Nanobody design against a Nitriliruptor hydrogenase maturation protease

The target was the hydrogenase maturation protease from Nitriliruptor sp., possibly a single domain of it.

Target sequence: MTTLVLGVGHPDRGDDAAGAMVARALEDTEGVVVRIVSGDPSSILTDPLWDSAERVVLIDTVHTGRRPGTVHRWSGQRLLEHLPATGGGTHDLGVATTLHLAAALDRLPDDLTIIGIEGVCFEVGHPPCRPVRHAAAMVAAALAREIGDPEPDDVLQVAIRIVDLEVGVDSEERGDVRLGES

Starting nanobody, numbered sequentially along the chain: EVQLVESGGGLVQPGGSLRLSCAASGFTVSYYGMAWFRQAPGKEREGVSGINTGFGKAYYADSVKGRFTISSDNAKNTVYLQMNSLRPEDTAVYYCARSDVWLGDWDDPDDIDYWGKGTLVTVSS

All structures and binding effects here are predictions from evaluating modelled interfaces, not measurements.

The first candidate carried L103V/D111I/D113E/Y114H in the binder's CDR3, and predicted affinity fell sharply from the starting design, the initial template. There, L103 had formed a backbone hydrogen bond with target V71 and rested against V71 and A135. Binder D111 had made a salt bridge to target R66, while D113 and Y114 had engaged target R78. The candidate could not be placed reliably, so the damage could not be traced to one mutation.

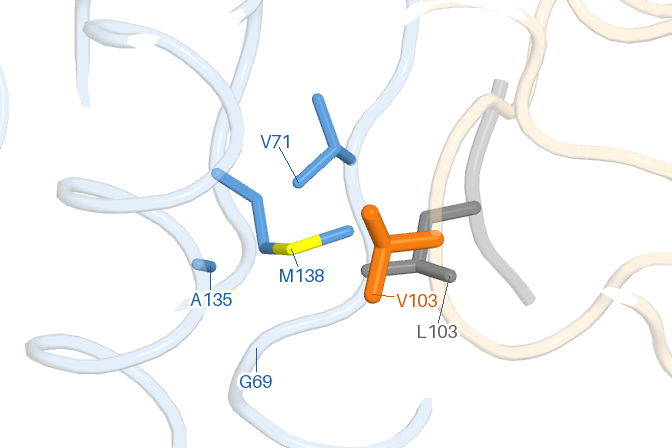
L103V is shown with the old side chain in gray, the new one in orange, and target G69, V71, A135 and M138 in blue. Only one of the repeated predictions is pictured each time, with dashes for its possible hydrogen bonds; the discussion ignores those that don't recur across predictions.

Y31K/D105G came out far behind in the prediction. In the template, CDR1 residue Y31 had lain against target E146 and hydrogen-bonded through its backbone to target R73, while D105 in CDR3 had only grazed target R67. Lysine might have been expected to suit the nearby glutamate, but no trustworthy binding mode emerged to explain the result.

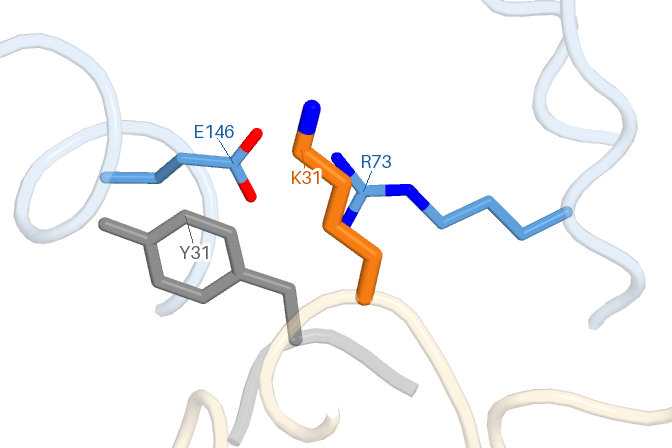
Binder Y31K is shown near target R73 and E146.

D108W, a single mutation in CDR3, was predicted to weaken binding greatly. The aspartate had formed a salt bridge with R66 in a target loop, and without it the complex had no dependable model. A bulky, neutral ring cannot replace that charge pairing, so lost charge, added size or both were plausible causes.

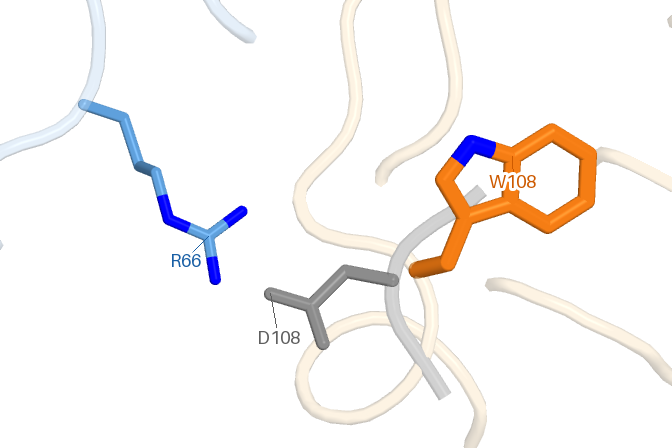
D108W, overlaid on the template's pose, is shown beside target R66.

With L103F alone, predicted affinity fell. Phenylalanine kept the backbone bond and packing with target V71 but leaned on M138 instead of A135 in the target's helix. Further along CDR3, D113 and Y114 lost their hold on target R78, suggesting that the ring was accommodated at a cost to the rest of the loop.

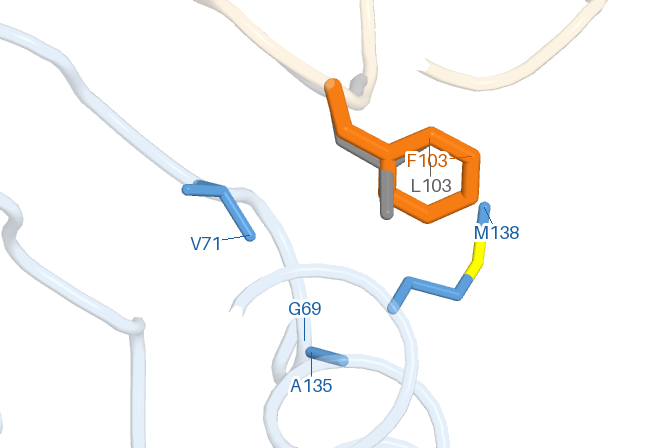
L103F is shown among target G69, V71, A135 and M138.

The candidate Y31P/F55Y/D100E/Y114V was far inferior by the score and yielded no credible complex. It altered all three CDRs, including F55, which had covered target M138 and A142, and D100, which had bonded to the backbone of target R73 and to H82. The template's contacts from Y31 to target E146 and from Y114 to target R78 were also at stake, leaving no single culprit.

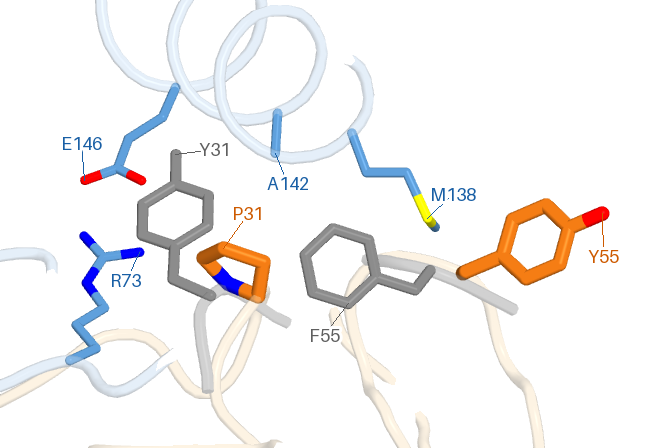
F55Y and Y31P, overlaid on the template's pose, are shown with target R73, M138, A142 and E146.

Predicted affinity dropped steeply with G54Q/A58T/L103F/D111Y. In CDR2, Q54 only brushed target A142 and R145, and position 58 stayed clear of the target. F103 again traded target A135 for M138. Y111 lay against target R66 with a hydrogen bond in place of the salt bridge, and binder D100 lost its hydrogen bond to target H82. Weaker polar anchoring may have added to the cost of L103F.

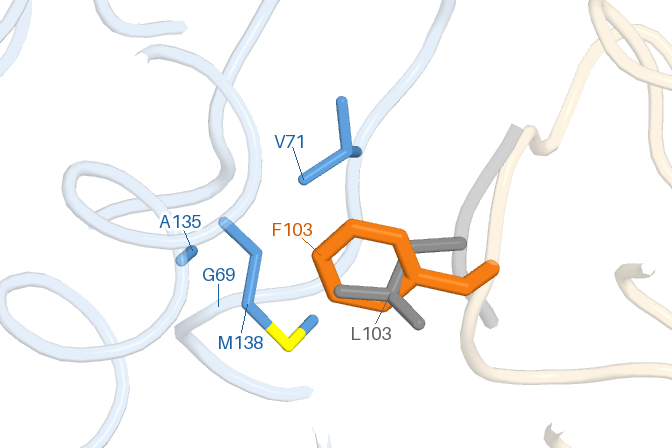
L103F is shown with target V71, A135 and M138.

Y32R/D108E was predicted to weaken binding. The new CDR1 arginine preserved a hydrogen bond to target S75 but put positive charge beside target R73, where tyrosine had packed. E108 touched target R66 without forming a salt bridge, despite keeping its charge. Binder contacts with target H82, A135 and R78 also thinned. Either repulsion or the longer acid's poorer geometry could have been responsible.

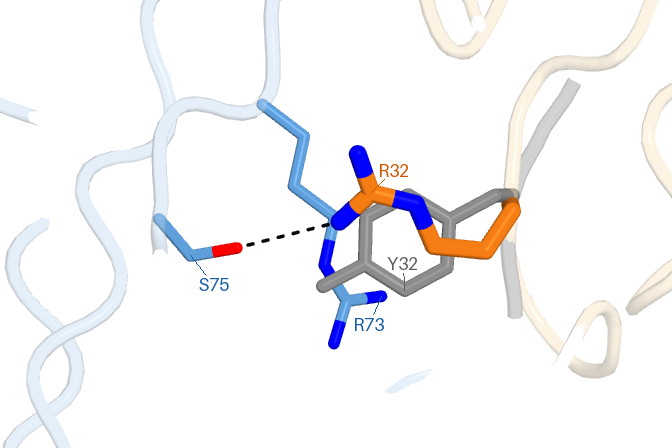
Y32R is shown next to target R73 and S75.

L103I by itself came out behind the template in the prediction. Isoleucine held on to target V71 but, like phenylalanine, exchanged A135 for M138. Packing against target R73 passed from binder Y32 to Y31, while the D100 hydrogen bond to target H82 and the Y114 contact with target R78 disappeared. Moving the side chain's branch point apparently affected contacts well beyond its own.

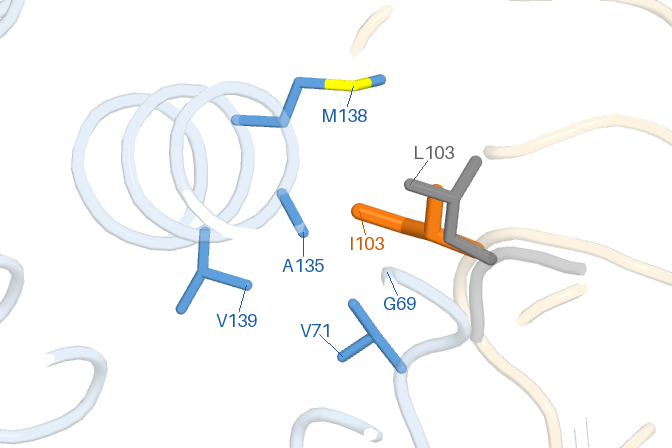
L103I is shown among target G69, V71, A135, M138 and V139.

Y31F/Y32M/L103I/I112V lowered predicted affinity by a wide margin. It removed both CDR1 hydroxyls, including the one at Y32, a residue that had hydrogen-bonded to target S75, and shortened I112, which had scarcely reached target H82. L103I had already been unfavorable alone, but the modelled placement was too uncertain to show what the others added.

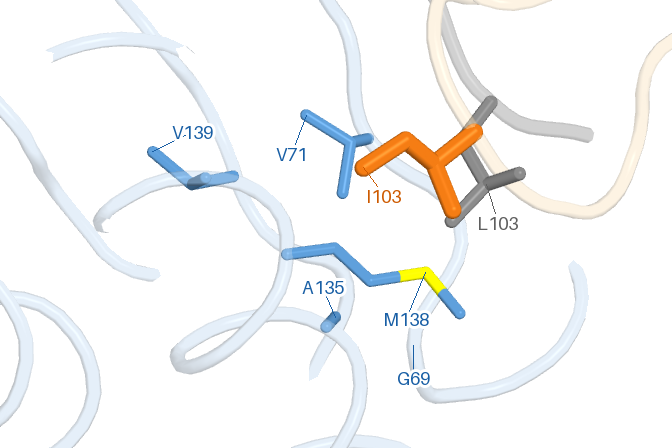
L103I is shown facing target V71, A135, M138 and V139.

With Y31R, predicted affinity rose, and this candidate became the template. Arginine kept the backbone hydrogen bond to target R73, packed against R73 and E146, and added a salt bridge to E146. Binder V101 also gained contact with target T70. In this setting, the new interactions seemingly outweighed the nearby positive charges of target R55 and R73.

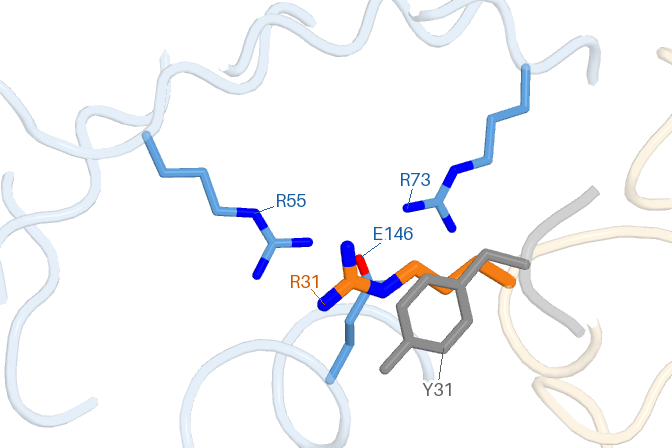
Y31R is shown with target R55, R73 and E146.

L103W/D111W was inferior by the score to the new template. L103 had by then reached target V71, A135 and M138, and tryptophan gave up A135. W111 spread across target T64, R66, H72, W74 and H82 but sacrificed the R66 salt bridge. The binder shifted, gaining a salt bridge from D100 to target R78 while Y32, V101 and Y114 lost contacts. Broader aromatic coverage did not appear to repay those losses.

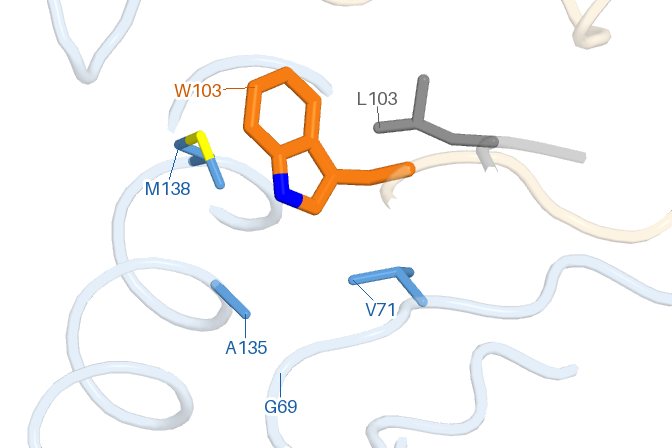
L103W is shown near target G69, V71, A135 and M138.

G56K/K57Y/Y59T/V101H was predicted to weaken binding severely, and no convincing complex was obtained. The mutated CDR2 positions had made little or no contact, while V101 had sat against target T70. Histidine may have fitted poorly there, or losing glycine may have strained CDR2, but the contacts could not settle this.

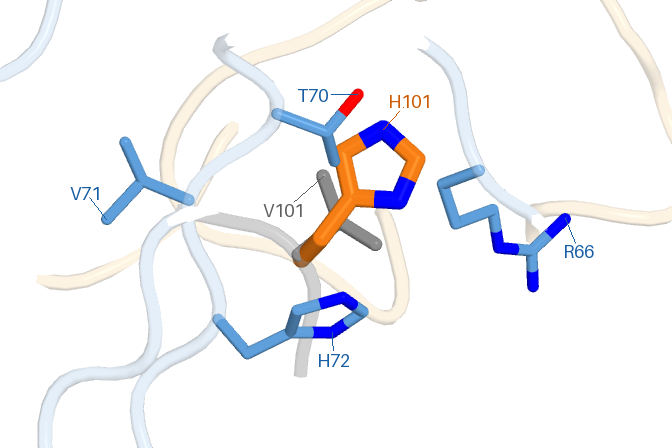
V101H is shown beside target R66, T70, V71 and H72.

The CDR3 candidate L103F/G104D/W106Y/D111V came out behind in the prediction. D104 gained a salt bridge to target R67, but V111 merely touched target R66, which the aspartate had paired with by charge. Position 106 remained off the interface. The binder moved, and F103 lost both target A135 and the backbone bond to V71, losses that the new charge pair apparently could not offset.

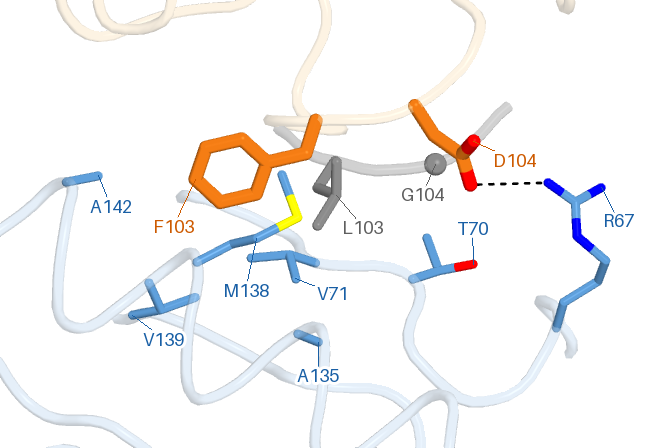
L103F and G104D are shown with target R67, T70, V71, A135 and M138.

For A58K/L103K/D105A/Y114W, predicted affinity fell a long way. Lysine replaced a leucine that had nestled among hydrophobic target V71, A135 and M138, a chemically unpromising setting for a charge. A58 and D105 had been peripheral, while Y114 had leaned on target R78. Without a reliable structure, blaming K103 remained a guess.

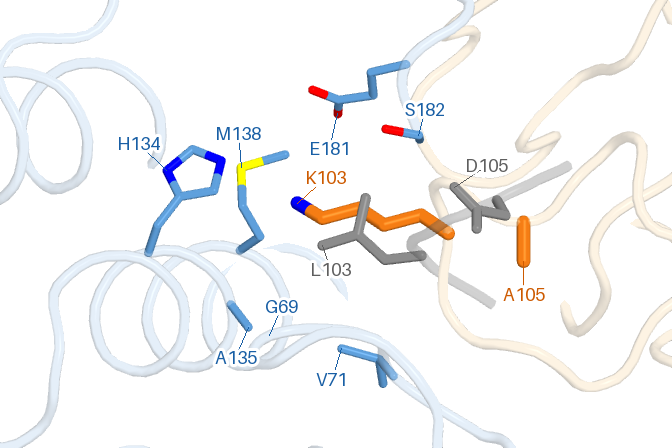
L103K and D105A, overlaid on the template's pose, are shown with target V71, H134, A135, M138 and E181.

Y32F/L103Q was inferior by the score. Lacking the hydroxyl, F32 lost the hydrogen bond to target S75 and only skimmed S75 and R73. Q103 stayed bonded to target V71 but let go of A135 and M138, and binder V101 left target T70. The result was consistent with a preference for a polar group at 32 and a nonpolar one at 103, though the two were not separated.

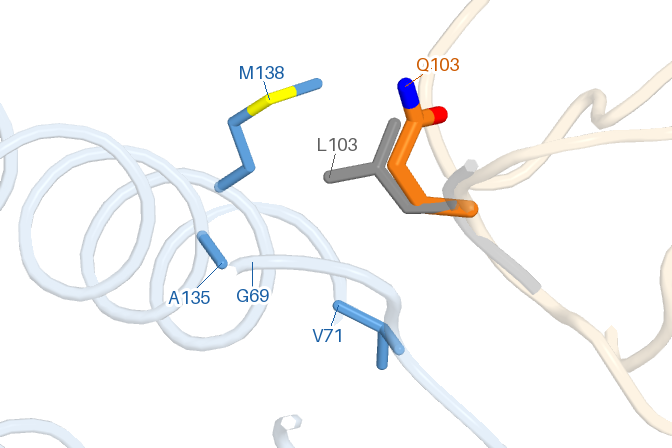
L103Q is shown with target G69, V71, A135 and M138.

G54S/Y59D/W102M/D111E left predicted affinity essentially unchanged, and the template was kept. W102 had reached target V71, R73, I115, V139, A142 and L143, whereas methionine retained only V71, including the backbone bond, and R73. E111 preserved the salt bridge to target R66, and S54 and D59 added little. As the binder shifted, it lost contacts with target S75, T70 and M138 but gained a salt bridge from D100 to R78. The large tryptophan thus appeared replaceable.

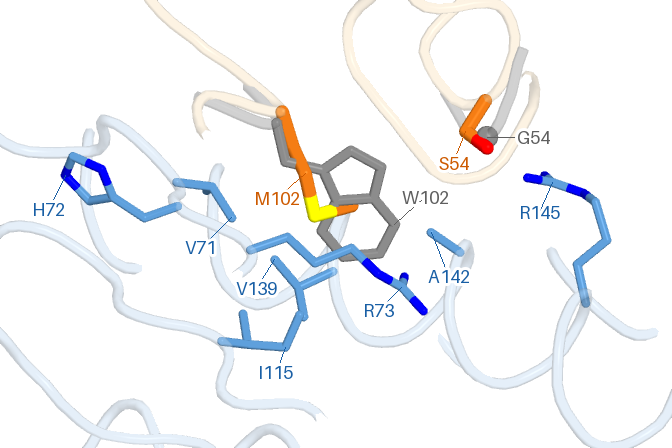
W102M and G54S are shown with target V71, R73, I115, V139, A142 and R145.

G54Q/D100N/W102I/L103I was predicted to strengthen binding and became the template. Q54 settled against target A142, which glycine had hardly reached. N100 kept the backbone bond to target R73 and packing against W74, but lost the hydrogen bonds to W74 and H82. Both isoleucines remained backbone-bonded to target V71, with I102 also touching R73 and I103 touching M138. The binder shifted, and R31 lost its backbone bond to target R73. The reduced contacts did not explain the gain. Since L103I alone had been unfavorable earlier, its effect may have depended on its neighbors.

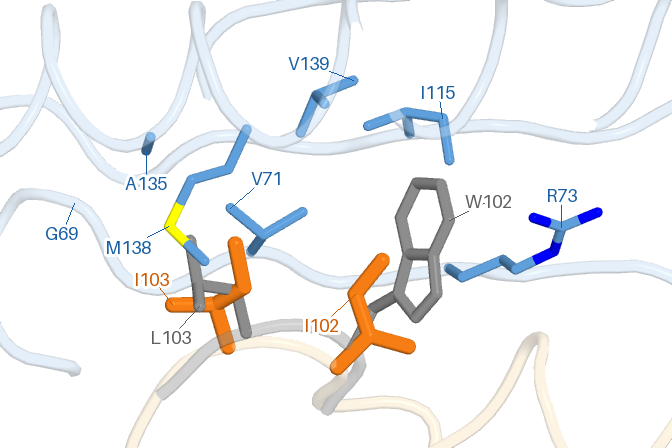
W102I and L103I are shown with target V71, R73, I115, A135, M138 and V139.

R31Y/K57A came out ahead in the prediction and was carried forward. The restored tyrosine lay against target R73 and E146, giving up the salt bridge but removing a positive charge near target R55 and R73. Position 57 made no lasting contact before or after. The balance of attraction and repulsion at 31 may have changed with the shifted pose, although K57A also removed a positive charge and could have contributed.

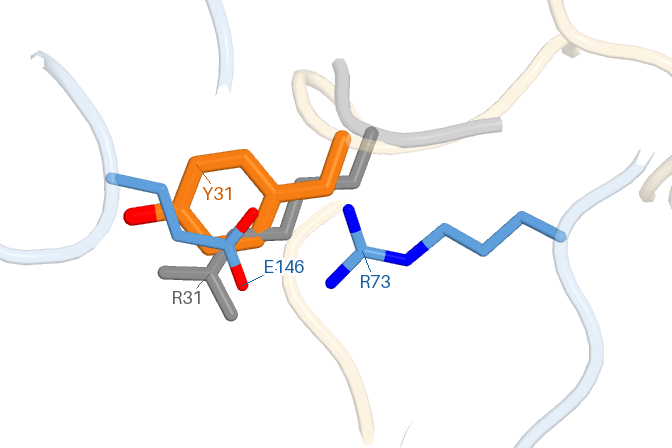
R31Y is shown beside target R73 and E146.

That candidate was the best overall and far superior by the score to the start, with a confidently modelled interface. Its net mutations were G54Q/K57A/D100N/W102I/L103I.

Final nanobody: EVQLVESGGGLVQPGGSLRLSCAASGFTVSYYGMAWFRQAPGKEREGVSGINTQFGAAYYADSVKGRFTISSDNAKNTVYLQMNSLRPEDTAVYYCARSNVIIGDWDDPDDIDYWGKGTLVTVSS

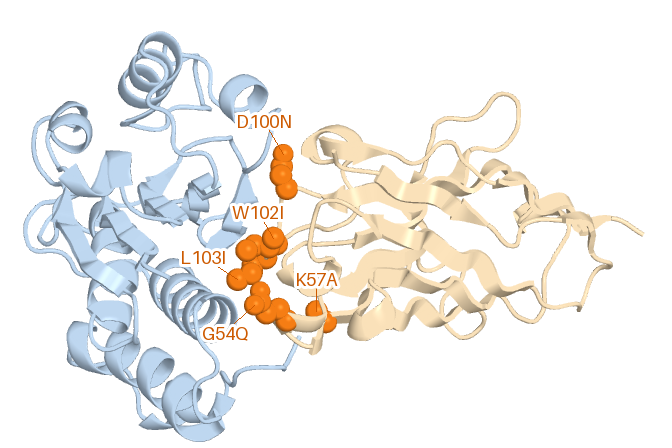
The final complex is shown with the target in pale blue, the binder in pale orange, and side chains that differ from the start as orange spheres.

The predictions favored a binder whose CDR3 ran along the target's strand, with backbone bonds from position 100 to R73 and from 102 and 103 to V71. Binder N100 lay against target W74, and V101 against T70. Moderate aliphatic side chains suited 102 and 103, although isoleucine at 103 came out ahead only alongside other mutations. On the target's helix, binder F55 covered M138 and A142, while Q54 touched A142 and made a backbone hydrogen bond to R145.

Around this core, the predictions favored acids facing the target's loop arginines: binder D108 and D111 with R66, and D105 with R67. Binder D113 and Y114 held target R78. In CDR1, tyrosine at 32 supplied packing against target R73 and a hydrogen bond to S75. Position 31, facing target R73 and E146, preferred arginine in the starting context but carried tyrosine in the best design.

The predictions argued against aromatic or polar residues at binder position 103, replacing D108, neutral residues at 111, and giving up Y32, although much of that evidence came from combined mutations. They favored preserving the backbone pairing and the R66 salt bridges over simply covering more of the target.